# Design review: a nanobody against a DUF3783 domain-containing protein

The starting nanobody (VHH) rested CDR1 and CDR2 on a target helix, while CDR3 paired with a target strand and reached a second helix. All structures and binding effects here came from computational prediction, not from experiment.

Target sequence: MVEESRKYRFIIVHGFSDKEFLDFYNKYKENKLPPAIFAVTTEHSLKMKLEDLINTLIKEHEEFMRKRKGK

Starting design: QVQLVESGGGLVQAGGSLRLSCAASGFTDEIIFAYWYRQAPGKEREWVAAIVISSSETRYADSVKGRFTISRDNAKNTVYLQMNSLKPEDTAVYYCNVVSRTGAGILLEYWGQGTQVTVSA

The predicted pose of the binder on its target:
């Protein structure tokens, strides 16, 4: 689990309005920073242990990647 | 299946107008941002315009401000780029880019295949 989480870069976003996040995310993309998985917090995710949240994000990201490549 | 389909590209004389469409289908997650990018031959892809889906707030690259307008139609799940006062420098393949948010909060990005815009002198 921990070693698999080192394969991915995560950015957890909390407290941004949609406008603020648009501006932030645009600058992130334009400056060609290292690719990372972005996740905004939810009421549910805020109550999770950080390790459990990271594992959930990995699983969902991998399912998304399989779905796009699963031909 | 998630799809983004761009249309509306073509050949136009300088000073003319074109309207690009990006039809989004197959999304189960909330679309939060939509973008137009463009890539001219031999150049890196560059950002052109952005819209926040919930509020319709927009942002533009300096090179297109006052000439291009991004908008959307909620009923059709479609994003538009109205391009006026076109210049030869606007010649590029234009790409639709959409960001969605899953129930868990993950952002996912999708890209269309692009539509060619050619502006002749």
């Amino acid at each position: 689990m921990v070693e698999e989480s080192r394969k991915y870069r995560f950015i957890i976003v909390h407290g941004f309005s949609d406008k603020e996040f648009l501006d932030f995310y645009n600058k992130y993309k334009e400056n060609k920073l290292p690719p990372a998985i972005f996740a905004v917090t939810t009421e549910h995710s805020l109550k999770m242990k950080l390790e459990d949240l990271i594992n959930t994000l990995i699983k969902e990201h991998e399912e998304f990647m399989r779905k796009r490549k699963g031909k | 299946q998630v799809q983004l389909v761009e249309s509306g590209g073509g050949l136009v004389q300088a000073g003319g107008s074109l309207r690009l469409s990006c039809a989004a289908s197959g999304f189960t997650d909330e679309i939060i941002f939509a973008y137009w990018y463009r890539q001219a031959p031999g150049k890196e892809r560059e950002w052109v315009a952005a819209i926040v889906i919930s509020s319709s707030e927009t942002r533009y690259a300096d090179s297109v401000k006052g000439r291009f307008t991004i908008s959307r139609d909620n009923a059709k799940n479609t994003v538009y780029l109205q391009m006026n006062s076109l210049k030869p420098e606007d010649t590029a393949v234009y790409y639709c880019n959409v960001v969605s948010r899953t129930g868990a909060g993950i952002l996912l990005e999708y890209w269309g295949q692009g539509t060619q815009v050619t502006v002749s002198a």

Numbering is sequential along each chain rather than by antibody convention. Binder F33, Y35, A50 and V52 gathered around target L22, and binder R59 and E109 formed salt bridges with target D23 and K29, respectively. In CDR3, G105 and L107 made backbone hydrogen bonds with target V40 and F38.

## Step 1

N97→Q/G105→W was predicted to bind far worse than the start. Q97 kept the hydrogen bond to target K29, and W105 retained the strand pairing while adding contacts including target H44, L57 and E60. Those gains did not explain the loss, though fitting tryptophan may have strained CDR3.

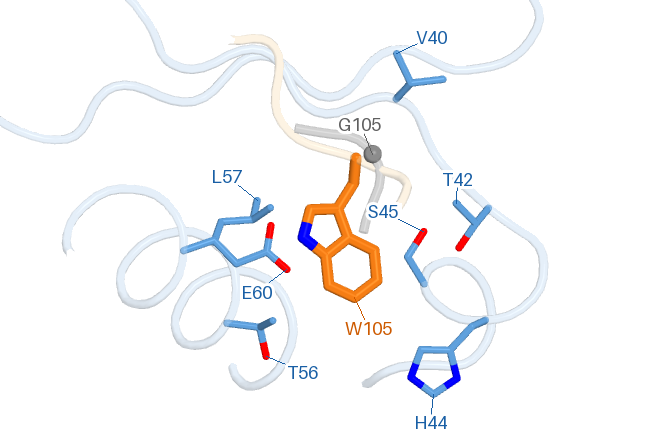
G105→W near target V40, H44, L57 and E60, with the old residue gray, the new orange and the target blue. These views use one predicted model apiece and draw its polar contacts as dashes; the discussion ignores those that don't recur across predictions.

## Step 2

G105→M/E109→K ranked far lower than the start. The variant could not be placed reliably on the target. Lysine may have been repelled by target K29, the former partner of E109, and methionine may have crowded the strand.

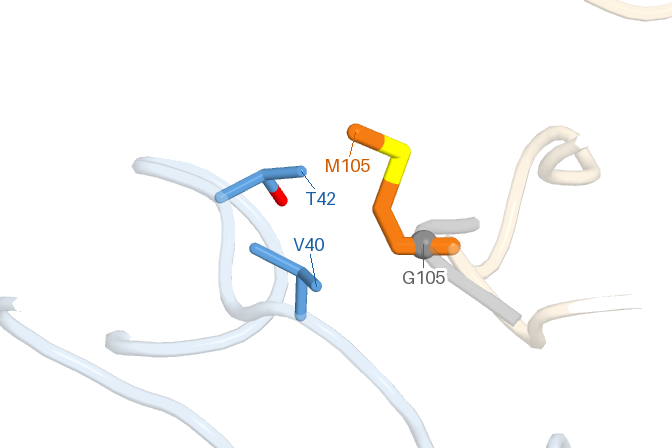
G105→M beside target V40 and T42.

## Step 3

With F33→M/R59→Y, the design was expected to be a far weaker binder. In CDR1, M33 still touched target F21 and L22 but lost Y25. In CDR2, Y59 lay against target K19 and L22 but gave up the D23 salt bridge, a plausible cost.

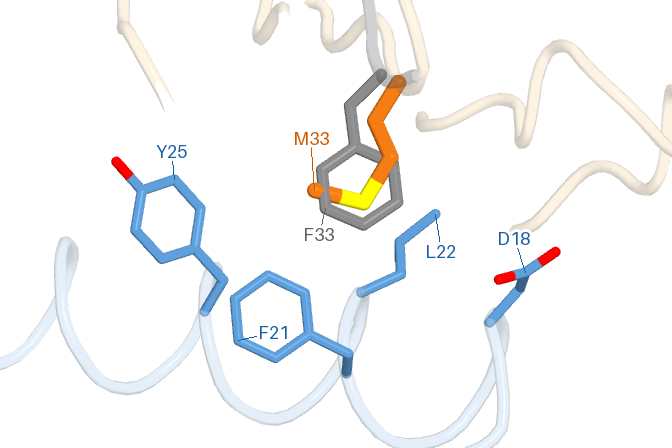
F33→M among target D18, F21, L22 and Y25.

## Step 4

S54→R/L107→I was predicted to bind better and became the running best. R54 only grazed target D18, to which serine had hydrogen-bonded. I107 preserved leucine's contacts with target F21, Y25 and F38 and added V40. Beta-branched isoleucine suits strands and may have helped, although neither substitution was tested alone.

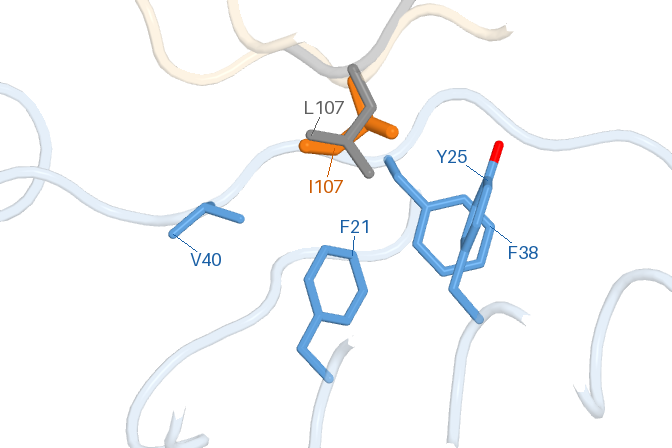
L107→I against target F21, Y25, F38 and V40.

## Step 5

G105→M/I107→Y/E109→V ranked far lower than the running best. Strand pairing survived, and M105 reached target L53 and L57. However, Y107 lost target Y25, and V109 lost both the salt bridge to target K29 and a backbone bond to R68. Added bulk or lost charge could have been responsible.

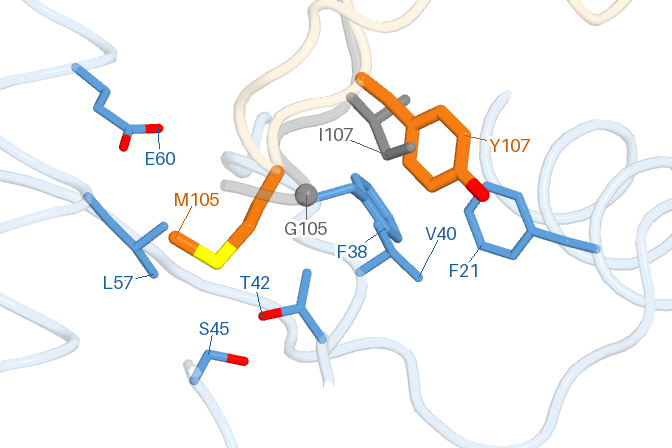
G105→M/I107→Y near target F21, F38, V40 and L57.

## Step 6

The V52→G/G105→S variant was predicted to bind worse. Removing valine stripped away most of its packing against target D18 and L22. S105 added a hydrogen bond to the backbone of target V40, but may have restricted a loop shape that glycine allowed.

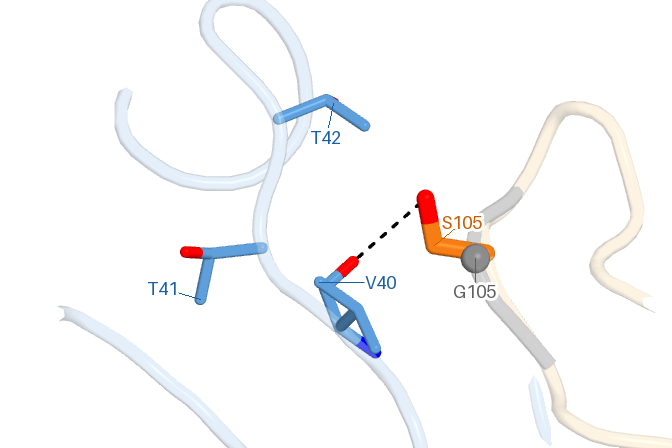
G105→S alongside target V40, T41 and T42.

## Step 7

F33→N/R54→Q/A104→S was expected to be a weaker binder. N33 retained target L22 but lost D18 and F21, Q54 made no lasting contact, and S104 gained a hydrogen bond to target E60. Polar asparagine was probably a poor partner for the helix's hydrophobic face.

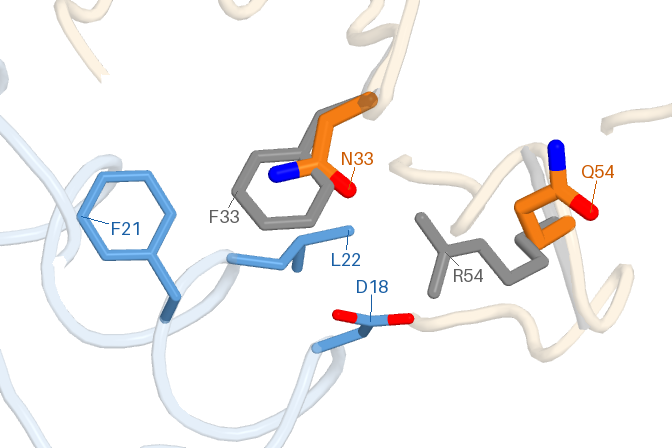
F33→N/R54→Q facing target D18, F21 and L22.

## Step 8

F33→K/G105→F ranked far lower. No dependable pose emerged, leaving the new contacts unknown. In the earlier arrangement, lysine would have brought charge beside target F21 and L22, and phenylalanine a large ring beside the strand.

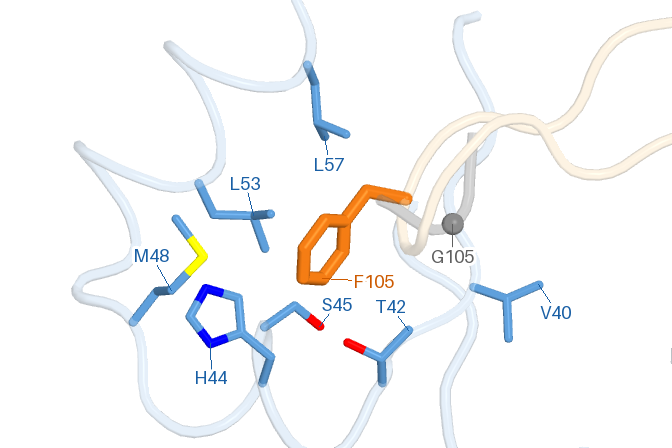
G105→F laid onto the earlier design's pose, near target V40, H44, L53 and L57.

## Step 9

The CDR3 substitutions R101→F/A104→K/G105→R gave a design predicted to bind far worse. Positions 101 and 104 lost their faint contacts, while R105 offered only the existing backbone bond to target V40. Binder Y35 and Y37 also lost hydrogen bonds to the helix, suggesting a disturbance beyond the loop.

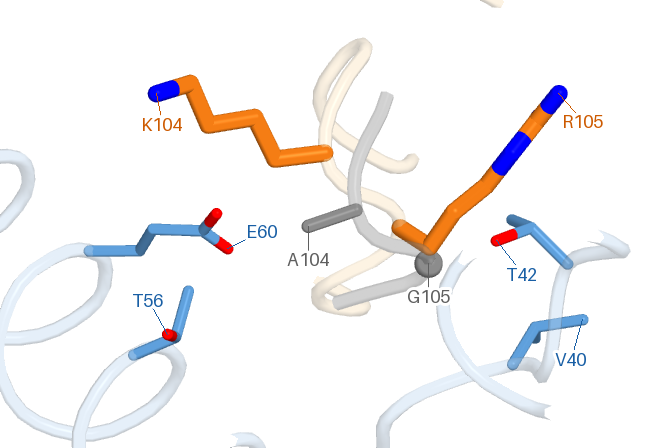
A104→K/G105→R near target V40, T42, T56 and E60.

## Step 10

E30→K/V52→A/E57→G ranked about the same and was not kept. Binder position 30 had no stable contact either way. A52 largely withdrew from target D18 and L22, and G57 lost target K19, suggesting that this CDR2 packing contributed little.

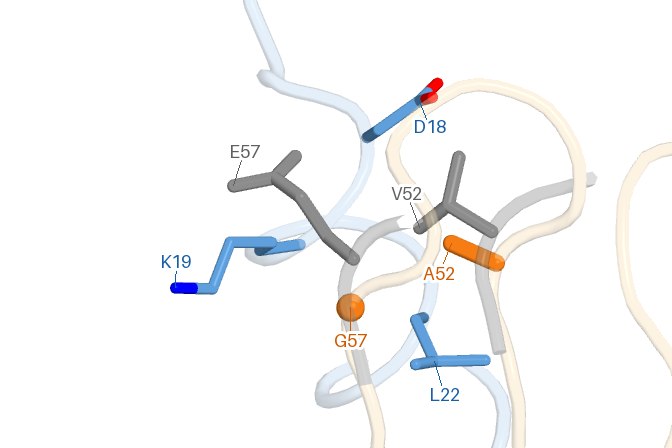
V52→A/E57→G by target D18, K19 and L22.

## Step 11

F33→L/G103→R/I106→T was expected to be a stronger binder, and all three substitutions were carried forward. L33 maintained hydrophobic contact with target F21 and L22. Where glycine had only brushed target T42, R103 bonded to it through the backbone and engaged H44. T106 traded packing on target L57 for a hydrogen bond to E60. These polar contacts may have outweighed hydrogen bonds lost elsewhere.

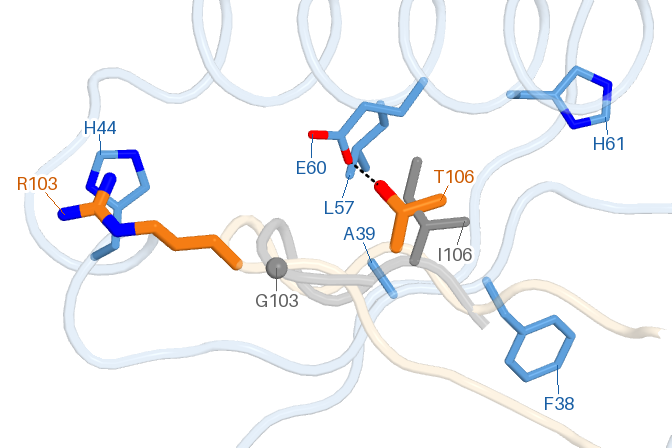
G103→R/I106→T with target H44, L57 and E60.

## Step 12

L33→Y/I107→L was predicted to bind about as well, leaving the running best unchanged. Y33 still covered target F21 and L22 and added hydrogen bonds to the helix backbone. L107 stayed paired with target F38 but exchanged Y25 and A39 for V40. Either both were tolerated or their effects cancelled.

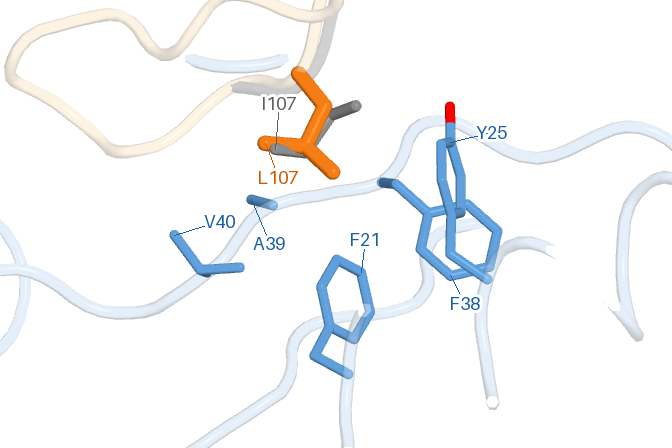
I107→L among target F21, Y25, F38, A39 and V40.

## Step 13

I31→P/E57→D ranked higher and became the running best. Position 31 had no steady target contact before or after, and D57 lay against target K19 as glutamate had. The contacts left the gain unexplained, though proline may have stiffened CDR1.

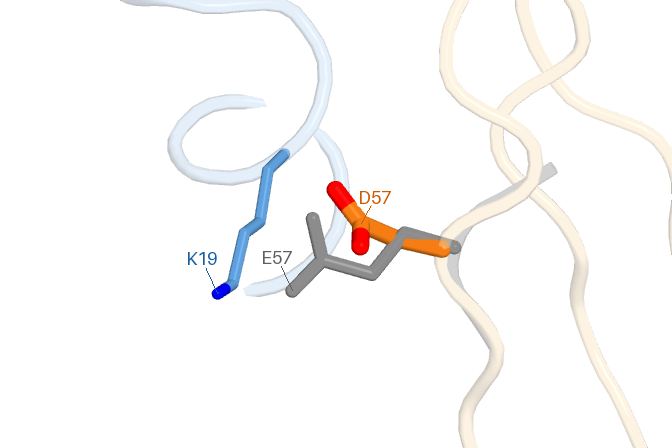
E57→D next to target K19.

## Step 14

Y35→E/N97→S ranked roughly level with the running best and was set aside. E35 kept the hydrogen bond to target N26 and gained a salt bridge to K29, which S97 no longer touched. Lost tyrosine packing may have offset the new charge pair.

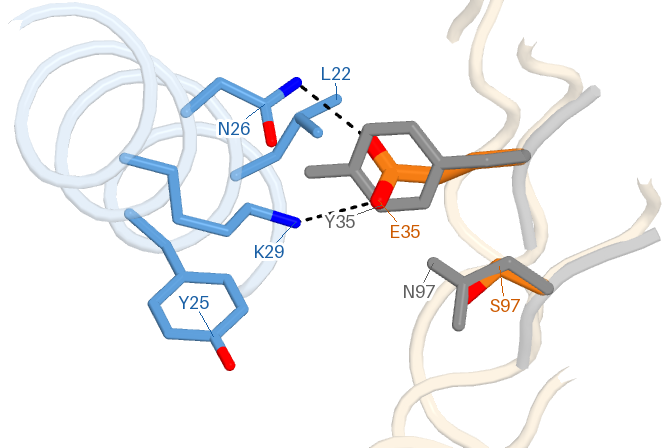
Y35→E/N97→S near target L22, Y25, N26 and K29.

## Step 15

With I32→L/R103→Q, predicted binding hardly changed, and neither substitution was retained. L32 lost contact with target F21. Q103 kept the backbone bond to target T42 and packing on H44 but not the H44 hydrogen bond, suggesting that arginine's charge was dispensable.

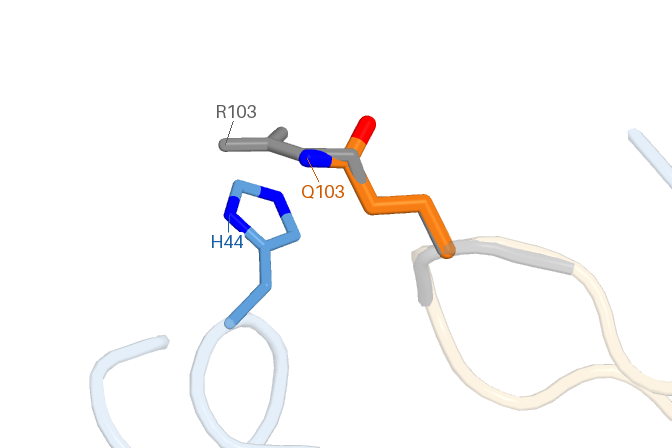
R103→Q beside target H44.

## Step 16

R103→Y/T106→M/E109→Y was predicted to bind worse. Y103 and M106 still packed against target H44 and E60, respectively, but no longer hydrogen-bonded to them. Y109 left target Y25 and K29 for F64 and R68. The new contacts apparently did not repay the lost polar ones, including the K29 salt bridge.

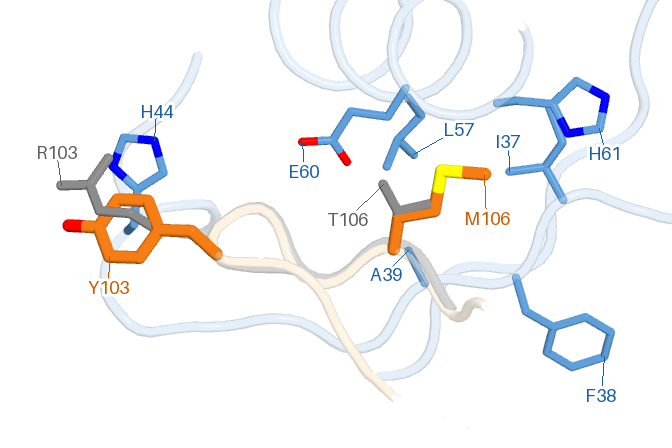
R103→Y/T106→M around target H44, L57, E60 and H61.

## Step 17

N97→W/A104→N/T106→F was expected to be a comparable binder and was not adopted. W97 found no stable partner. N104 hydrogen-bonded to target H44 and E60, which alanine had only skimmed, while F106 exchanged the E60 hydrogen bond for packing that included target I37, L57 and F64. The contacts did not reveal why this brought no gain.

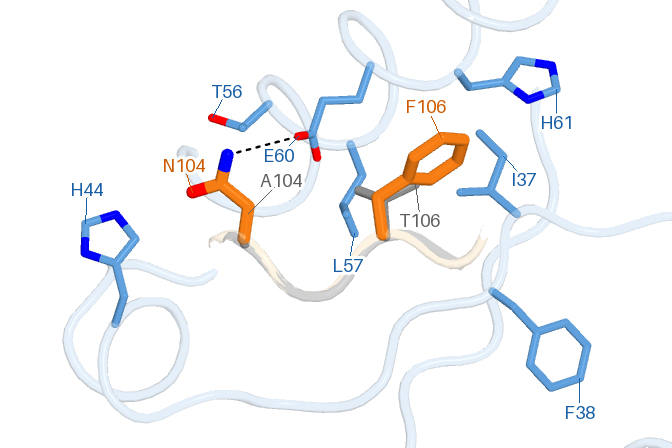
A104→N/T106→F near target I37, H44, L57 and E60.

## Step 18

R59→H/R103→Y ranked lower. H59 stayed against target K19 and L22 but lost the D23 salt bridge, and Y103 again lost the hydrogen bond to target H44. Either could have mattered, since each loss had appeared in an earlier lower-ranked variant.

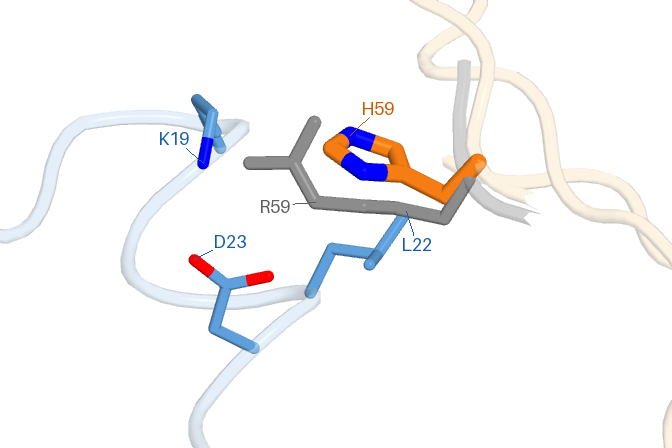
R59→H facing target K19, L22 and D23.

## The resulting design

The overall best came from step 13 and was predicted to bind far better than the start. It carried I31→P/F33→L/S54→R/E57→D/G103→R/I106→T/L107→I. In its confidently modelled interface, R54 formed a salt bridge with target D18.

Final sequence: QVQLVESGGGLVQAGGSLRLSCAASGFTDEPILAYWYRQAPGKEREWVAAIVIRSSDTRYADSVKGRFTISRDNAKNTVYLQMNSLKPEDTAVYYCNVVSRTRAGTILEYWGQGTQVTVSA

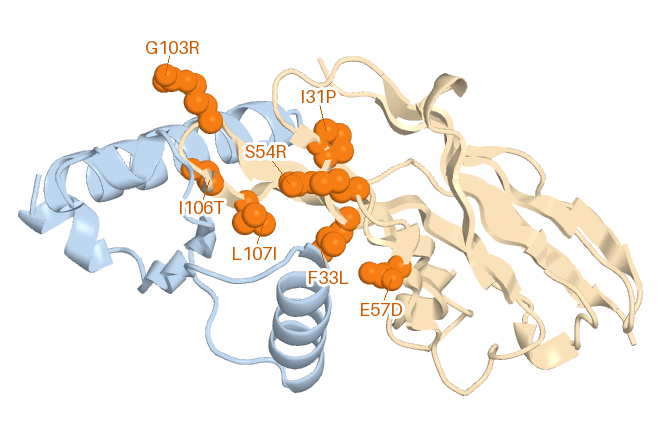
The final complex, with the target pale blue, the binder pale orange and side chains that differ from the start as orange spheres.

## What this target wants

Because substitutions always came in groups, preferences at single positions remain inferences. The predictions favored a CDR3 paired with target F38 and V40, with glycine at binder position 105 and isoleucine or leucine at 107. Nearby, they favored arginine or glutamine at 103 against target H44, and accepted threonine or phenylalanine at 106 against target E60.

Along the helix, they favored leucine or an aromatic residue at binder position 33 over target F21 and L22, together with R59 opposite target D23 and E109 opposite target K29.

The predictions argued against breaking either salt bridge, placing methionine, asparagine or lysine at 33, or using tyrosine at 103. Above all, they favored leaving G105 alone: every design that replaced it ranked lower, and far lower whenever the replacement was large.